A nanobody against ribosomal RNA small subunit methyltransferase D

We started with a 121-residue nanobody set against ribosomal RNA small subunit methyltransferase D from Gammaproteobacteria, lying across several strands and their neighbouring loops. Every structure and outcome here was computed, and none was confirmed by experiment.

Target: MAKKRLGKKTAAPGRLRIVGGRLRSRVLPVPAVEGLRPTPERVRETLFNWLAEVTEGSRCLDLCAGTGALGFEALSRGAAQVTFVENSRVASSALQKAADLLEASNVTIANADALQWLATAPASAFDIVFVDPPYAAGLVPDLCRLLDTRGWLADRALVYLEHDKRQAAPLLPENWLSLKDKNAGNVRYCLFAVQAAR

Starting nanobody: EVQLVESGGGTVQPGGSLRLSCEVSGTVFRFLRMGWDRQAPGKQRELVATIIGEASSAYADSVKGRFAISRDKDKNTVYLEMNNLKPEDTAVYYCDVVYRGSPSSGYEISWGQGTQVTVSS

Predicted structure:
């Protein structure tokens, strides 16, 4: 779906429409960056139906944020705060512009590499984390390990994960229990319930 | 603050069944999820089953297919049906709840005092 799209040629500017919540139907510009496309509306609808009873009041992390589709949807549905991590300066600037357009004061944007940020930044616990890195990079196991071991997950946090179903399932921490698991085309997207060490 | 009271524990033979109950009381703005942990002697506490909303549930691999979590919204009660019990299931079982106490608070977790389940051969 969204992350399978390839912008190998010249990318064109696009649009991100917020699907639900208090910002429903707001449209945000997506900068012309190769491979940068929002998560499809249908996938976002499915995910946030799964999260319907837990998004309000939550602290959310949009790791490898890209267009910010997941983080801005969480914001619209009542997240108390959303942190975006994005390594592209252009995409990161667009996230800030989108937050400004929405007049959102509860947004933090880090222009940083996700692995380095998780490894070195002062940790803060999140209730919901979206993990959607570029599939070819093979980053999922390391991102999840750092999330699990460096204080980034609140007790009983939820983790959303996308990966290419044609590749071996990524090695995940043993204390993550699968809540939802679906396929769409070549993409597998999953929601996990996390148990912190206690 | 929230109070959790577990019941339904006991001793059974392998292959037996038990049904655990947990009543949740107190002032809550919003329940986010409910679940069951267990702690066997000498082991760390582990999440056994959790339920979000009415239908979203997850289970540890060791109990999948044998345990079923459910919730009674009218009574703020969560249940754990445990079937085909094994000696490895022997543990103290704790109800847990993740909730918000007020519109301005973050997530909070409370556990009950636990109920003993013993599966003896």
């Amino acid at each position: 779906m969204a992350k399978k799209r390839l912008g190998k040629k010249t990318a064109a500017p696009g649009r991100l429409r917020i699907v639900g919540g208090r910002l429903r139907s707001r449209v945000l510009p997506v900068p012309a960056v190769e491979g940068l496309r929002p998560t499809p509306e249908r996938v976002r609808e499915t995910l946030f139906n799964w999260l319907a009873e837990v998004t309000e009041g939550s602290r959310c992390l949009d790791l490898c944020a890209g267009t910010g589709a997941l983080g801005f949807e969480a914001l619209s549905r009542g997240a108390a705060q959303v942190t975006f991590v994005e390594n592209s300066r252009v995409a990161s600037s667009a996230l800030q512009k989108a937050a400004d357009l929405l007049e959102a004061s509860n947004v933090t944007i880090a222009n940083a590499d996700a692995l380095q940020w998780l490894a070195t930044a002062p940790a803060s616990a999140f209730d919901i984390v979206f993990v959607d890195p570029p599939y070819a990079a093979g980053l999922v196991p390391d991102l999840c390990r750092l999330l699990d071991t460096r204080g980034w997950l609140a007790d009983r946090a939820l983790v959303y994960l996308e990966h290419d179903k044609r590749q071996a399932a990524p090695l995940l921490p043993e204390n993550w229990l699968s809540l939802k698991d679906k396929n769409a085309g070549n993409v597998r997207y999953c929601l996990f319930a996390v148990q912190a060490a206690r | 603050e929230v109070q959790l009271v577990e019941s339904g524990g006991g001793t059974v033979q392998p292959g037996g069944s038990l049904r655990l109950s947990c009543e949740v009381s107190g002032t809550v703005f919003r329940f986010l999820r409910m679940g069951w942990d267990r702690q066997a002697p000498g082991k760390q506490r582990e999440l056994v089953a959790t339920i979000i909303g009415e239908a979203s549930s997850a289970y540890a691999d060791s109990v999948k297919g044998r345990f079923a979590i459910s919730r009674d919204k009218d009574k703020n009660t969560v249940y754990l049906e445990m079937n085909n019990l094994k000696p490895e299931d022997t543990a103290v079982y704790y109800c847990d709840v993740v909730y918000r106490g007020s519109p301005s608070s973050g997530y909070e977790i409370s556990w009950g005092q636990g109920t003993q389940v013993t599966v003896s051969s």

Numbering runs sequentially along each chain, without an antibody scheme. The binder's D37 and D96 formed salt bridges with target R156, while its R33, V98 and I109 packed against that arginine. CDR2 lay over target L158, L177 and L179, and CDR3 reached target V54, E56 and D127. Edits were always made in the binder, on the best design so far, which we call the parent.

Design 1. We begin with R30->Y + S56->R. R30 in CDR1 had grazed target A52, E53 and E56, and S56 in CDR2 had hydrogen-bonded to target K180. The pair probably impaired binding severely, and no reliable pose emerged. An arginine beside the target's lysine may have been repelled, though the tyrosine could share the blame.

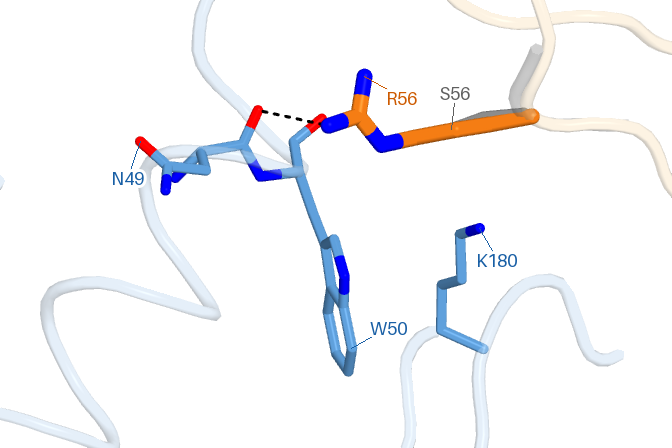
S56->R near target N49, W50 and K180, with the old side chain gray, the new one orange and target residues blue, as in all the close-ups. The close-ups each come from a single predicted structure, whose polar contacts are dashed; the text follows the consensus of the predictions, so the two can differ.

Design 2. Next came L32->R + G53->N + I109->E. L32 had rested on target V54, G53 had made a backbone hydrogen bond to target E53, and I109 had contacted target D155 and R156. The predicted binding call was no change. R32 formed a salt bridge with target D127, N53 bonded to the target W50 backbone, and E109 paired with target R156 and R198. But E109 also sat near the negative target D155, and several hydrogen bonds disappeared, perhaps cancelling the gains.

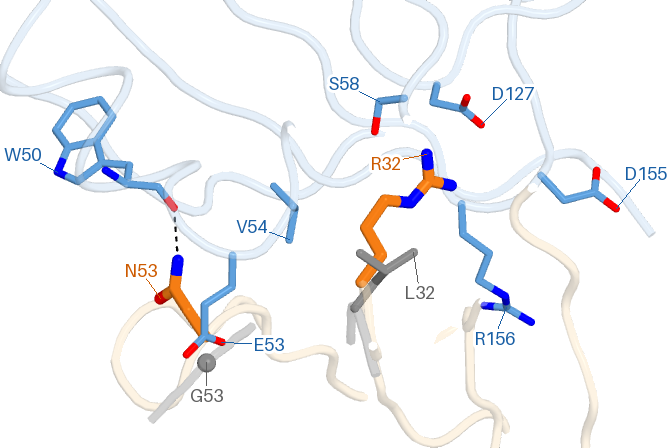
L32->R + G53->N, with target W50, E53, V54 and D127.

Design 3. Consider R30->K + S57->G + Y107->W. R30 was marginal, and S57 had skimmed target S178 and L179. Y107 in CDR3 had bonded to the target V54 backbone and leaned on target S58 and D127. These edits did not alter the predicted affinity. W107 spread across target V54, D127, I128 and R156 through L158, K30 bonded to the target E53 backbone, and G57 made no lasting contact. The wider packing may only have compensated for lost hydrogen bonds.

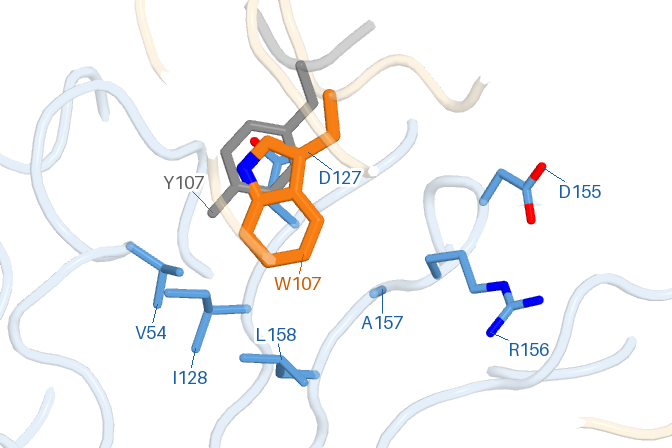
Y107->W among target V54, D127, I128 and R156.

Design 4. We then had R30->D + R100->T + Y107->L. Alongside the R30 and Y107 contacts just described, R100 had bonded to the target E56 backbone. The takeaway was that modelled binding deteriorated, leaving no dependable pose. Removing two positive charges and adding a negative one plausibly suited this acidic target loop poorly, though losing the aromatic ring may also have mattered.

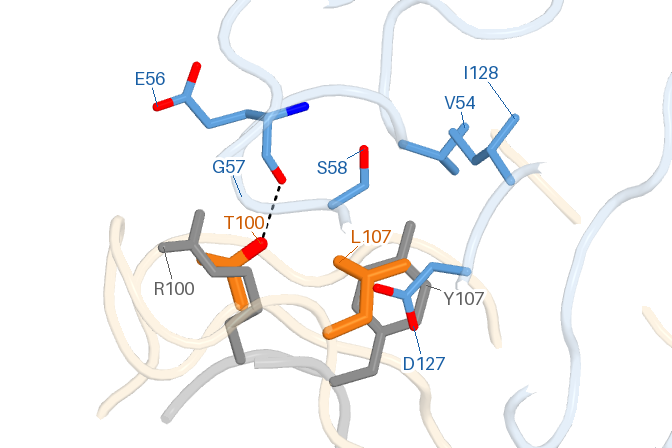
Y107->L + R100->T, with target V54, E56, S58 and D127.

Design 5. Now take T50->E + I52->L + Y107->N. T50 had brushed target L179 and A193, I52 had packed against target L158 and L179, and Y107 had contacted target V54, S58 and D127. The combination probably impaired binding, and its pose was uncertain. A charge against hydrophobic strands could have been costly, as could losing the ring at binder position 107 again.

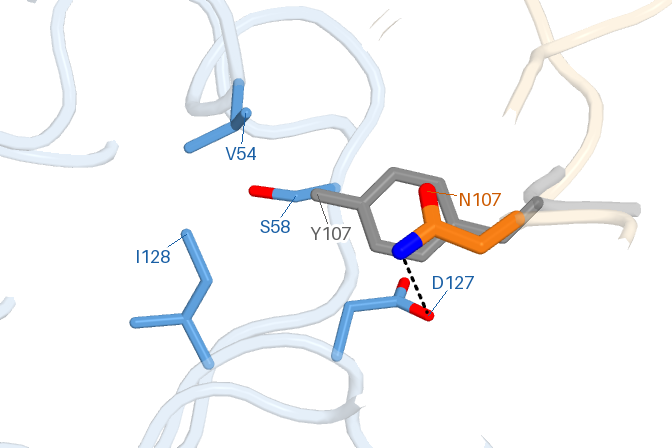
Y107->N beside target V54, S58, D127 and I128.

Design 6. The edits were R33->M + A58->G. R33 had bonded to the backbone of target R156 while lying close to its positive side chain, and A58 had rested on target L177 and L179. The predicted call was a large gain, and this became the parent. M33 packed against target R156 and L158, G58 kept only a light touch, and binder K73 gained a salt bridge with target E53. Relief of charge repulsion was the likely reason, although the glycine's share was not isolated.

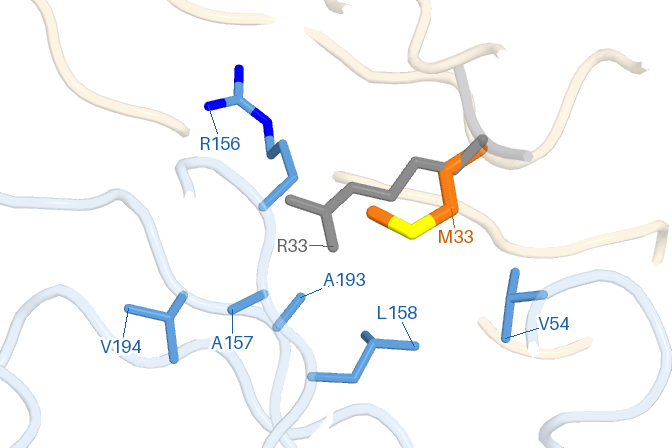
R33->M with target V54, R156, A157 and L158.

Design 7. On that parent came E54->S + Y107->H. Binder E54 had no persistent target contact, and Y107 now packed only against target D127. The pair did not alter the computed affinity. S54 stayed uninvolved, while H107 kept the packing and added hydrogen bonds involving target D127 and R156. The contacts did not explain why these brought no benefit.

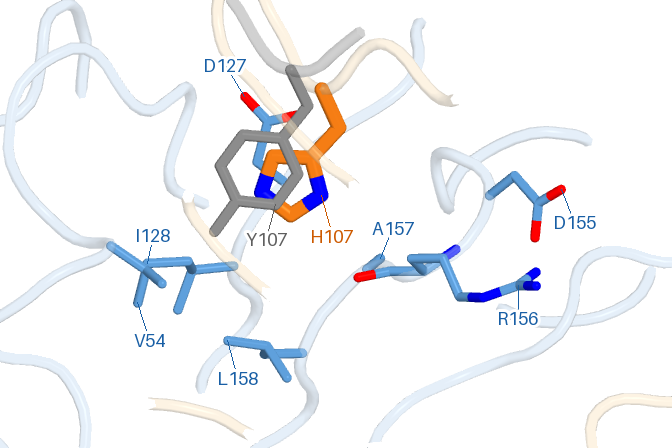
Y107->H with target V54, D127 and R156.

Design 8. Next was M33->I + S56->V + Y107->H. M33 had contacted target R156 and L158, S56 now only grazed target L179 and K180, and Y107 rested on target D127. The takeaway was that predicted binding improved, so all three edits entered the new parent. I33 also reached target V54, and V56 packed against target L179 and K180. H107 bonded to the backbone of target V54 and E56 and packed along that loop. Since histidine had brought no gain in design 7, the branched hydrophobic residues may have helped, alone or together with it.

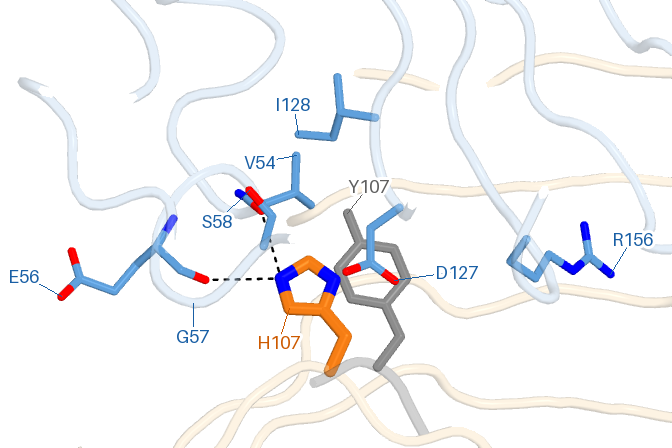
Y107->H with target V54, E56, G57, S58 and D127.

Design 9. We move to R30->K + S57->T. In this parent R30 held no stable contact, and S57 skimmed target L179. The edits probably made no difference to binding. K30 formed a salt bridge with target E53, and T57 remained peripheral. Salt bridges at an interface's rim compete with water, which may explain the lack of benefit.

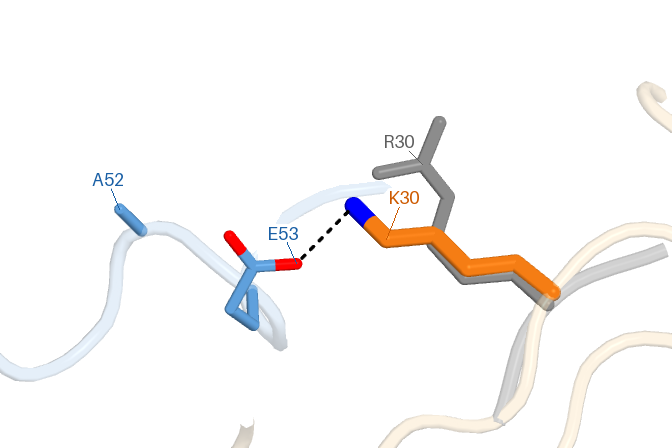
R30->K near target A52 and E53.

Design 10. Here we had R30->K + G53->A + E54->S. Of the three old residues, only G53 touched the target, lightly, at E53. The computed call was no change. K30 paired with target E53, A53 packed against it, and S54 stayed clear. These contacts were presumably too exposed to matter much.

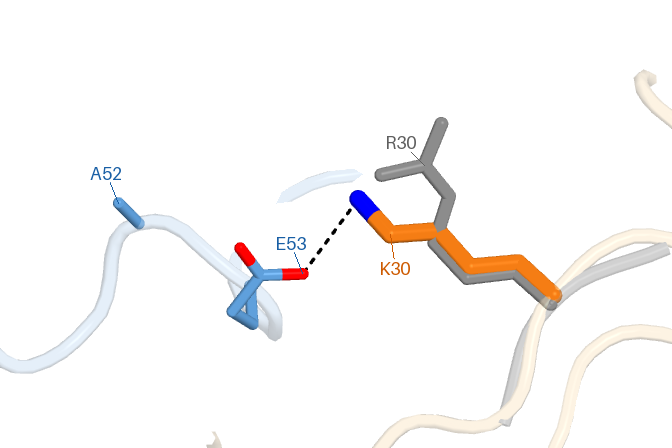
R30->K alongside target A52 and E53.

Design 11. Consider G35->L + V56->L + R100->G. G35 had just reached target R156, V56 had packed against target L179 and K180, and R100 against target E56. These edits sharply decreased the predicted affinity. L35 pressed on target R156 and L56 added target W50, but G100 lost contact. Binder L47 let go of target R156, and H107 lost part of its hold on the loop. Crowding near the target's arginine, loss of R100, or both could have been responsible.

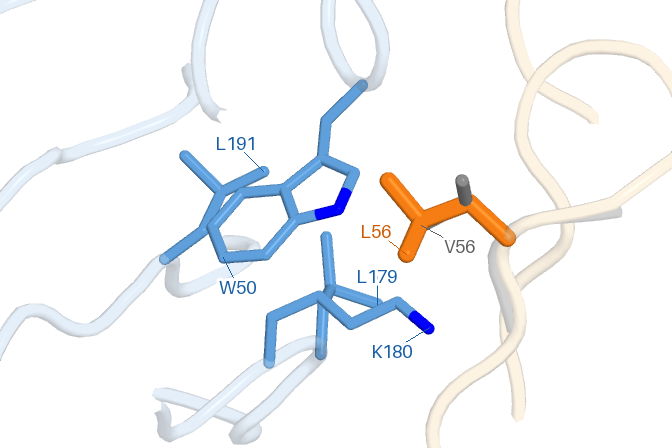
V56->L among target W50, L179, K180 and L191.

Design 12. Then came R30->K + E54->S, at two positions without a regular target partner. The takeaway was that modelled binding held steady. K30 again paired with target E53, and S54 again found nothing, consistent with both lying outside the interface's core.

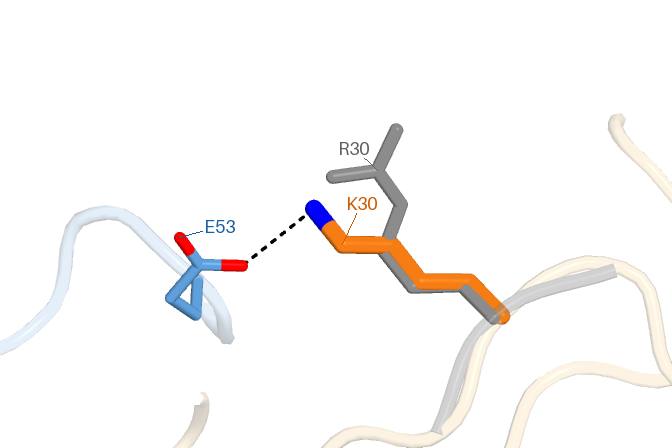
R30->K beside target E53.

Design 13. The edits were G35->Y + I52->K. G35 had grazed target R156, and I52 had sat on target L158. They probably impaired binding severely, and no trustworthy pose was found. Tyrosine may have been too bulky for the glycine's space, and lysine would have brought a charge to a hydrophobic patch.

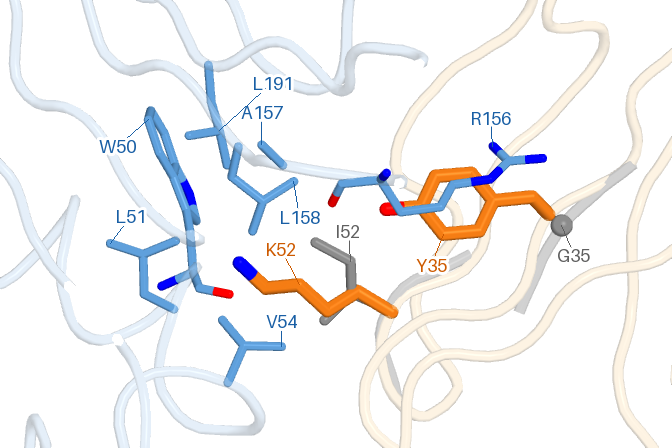
I52->K + G35->Y laid onto the parent's pose, with target W50, V54, R156 and L158.

Design 14. Now take I52->L + S57->T, where I52 had contacted target L158 and S57 had brushed target L179. The predicted call was no change. L52 reached target V54, L158 and L179, T57 stayed marginal, and binder V56 lost target L179. Packing was apparently just redistributed. This tolerance suggested that design 5 had suffered from its other edits, although its parent differed.

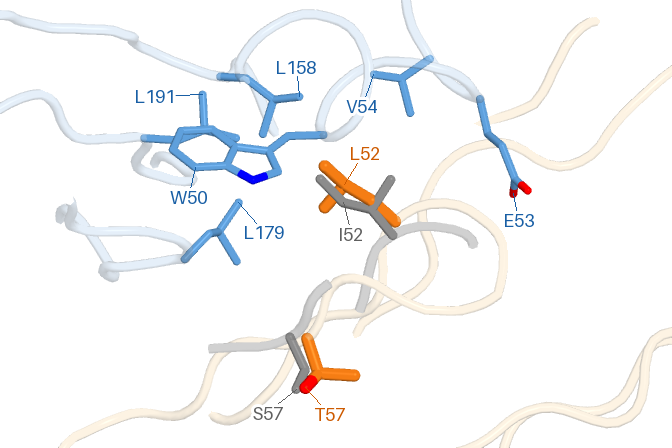
I52->L + S57->T, with target V54, L158 and L179.

Design 15. We turn to G35->A + S57->G + G58->Y. All three old residues had touched lightly: G35 at target R156, S57 at target L179, and G58 along target L177 to L179. The edits decreased the expected affinity. Y58 packed against target L177 and L179, while A35 and G57 stayed marginal. However, binder I33 lost target V54 and L158, and binder L47 lost target R156. Added bulk at either former glycine may have shifted the binder off these contacts.

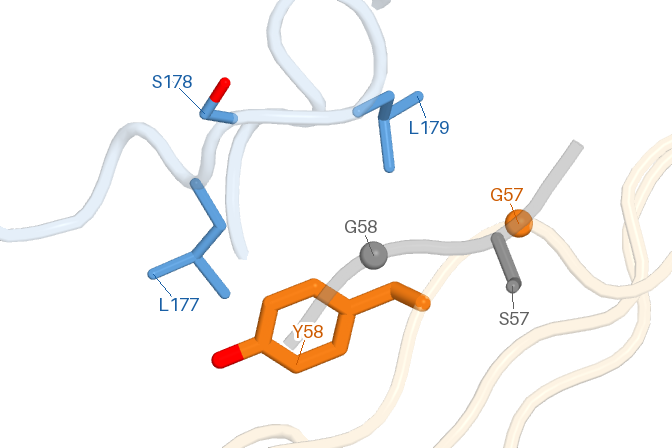
G58->Y + S57->G over target L177, S178 and L179.

Design 16. Here the edits were R30->K + L32->F + G53->S. R30 had no fixed partner, L32 skimmed target E53 and V54, and G53 skimmed target E53. The takeaway was that predicted binding held steady. K30 paired with target E56, F32 packed against target V54, and S53 against target E53. Meanwhile binder H107 lost target V54 and R100 lost target E56, so new contacts seemed to replace old ones.

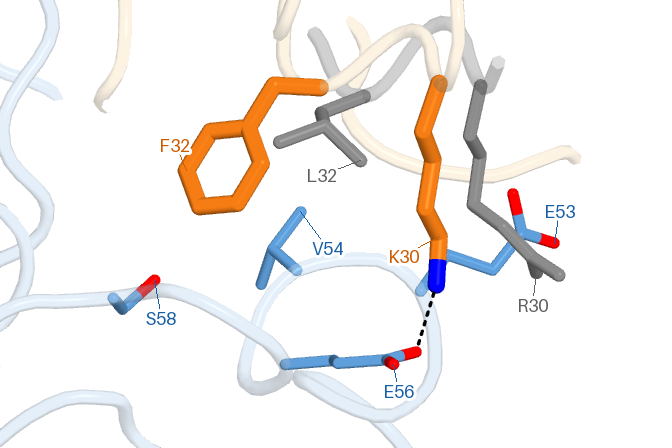
L32->F + R30->K, with target E53, V54, E56 and S58.

The best overall was design 8, carrying R33->I + S56->V + A58->G + Y107->H relative to the start. Its predicted binding was far better than the starting nanobody's, and its interface was modelled with confidence.

Final nanobody: EVQLVESGGGTVQPGGSLRLSCEVSGTVFRFLIMGWDRQAPGKQRELVATIIGEAVSGYADSVKGRFAISRDKDKNTVYLEMNNLKPEDTAVYYCDVVYRGSPSSGHEISWGQGTQVTVSS

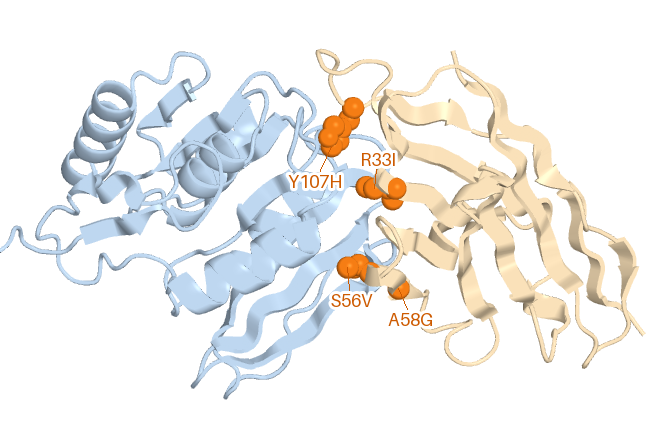
The whole final complex, with the target pale blue, the binder pale orange and side chains that differ from the start as orange spheres.

So what did this target want? The predictions favored a binder built around target R156, with D37 and D96 supplying negative charge, T50 and the backbone of W36 and A49 supplying hydrogen bonds, and an uncharged, hydrophobic residue at binder position 33. On the target's strands, they favored binder L47, isoleucine or leucine at 52, and valine at 56. By the target's acidic loop, they favored keeping binder R100 and an aromatic side chain at 107, with histidine in the best design.

The predictions argued against positive charge at binder positions 33, 52 and 56, negative charge at 30 and 50, anything larger than glycine at 35, and bulk at 58, though each of these was tested only alongside other edits. Lysine at binder position 30 and the substitutions tried at 32, 53, 54 and 57 were tolerated but brought no predicted gain.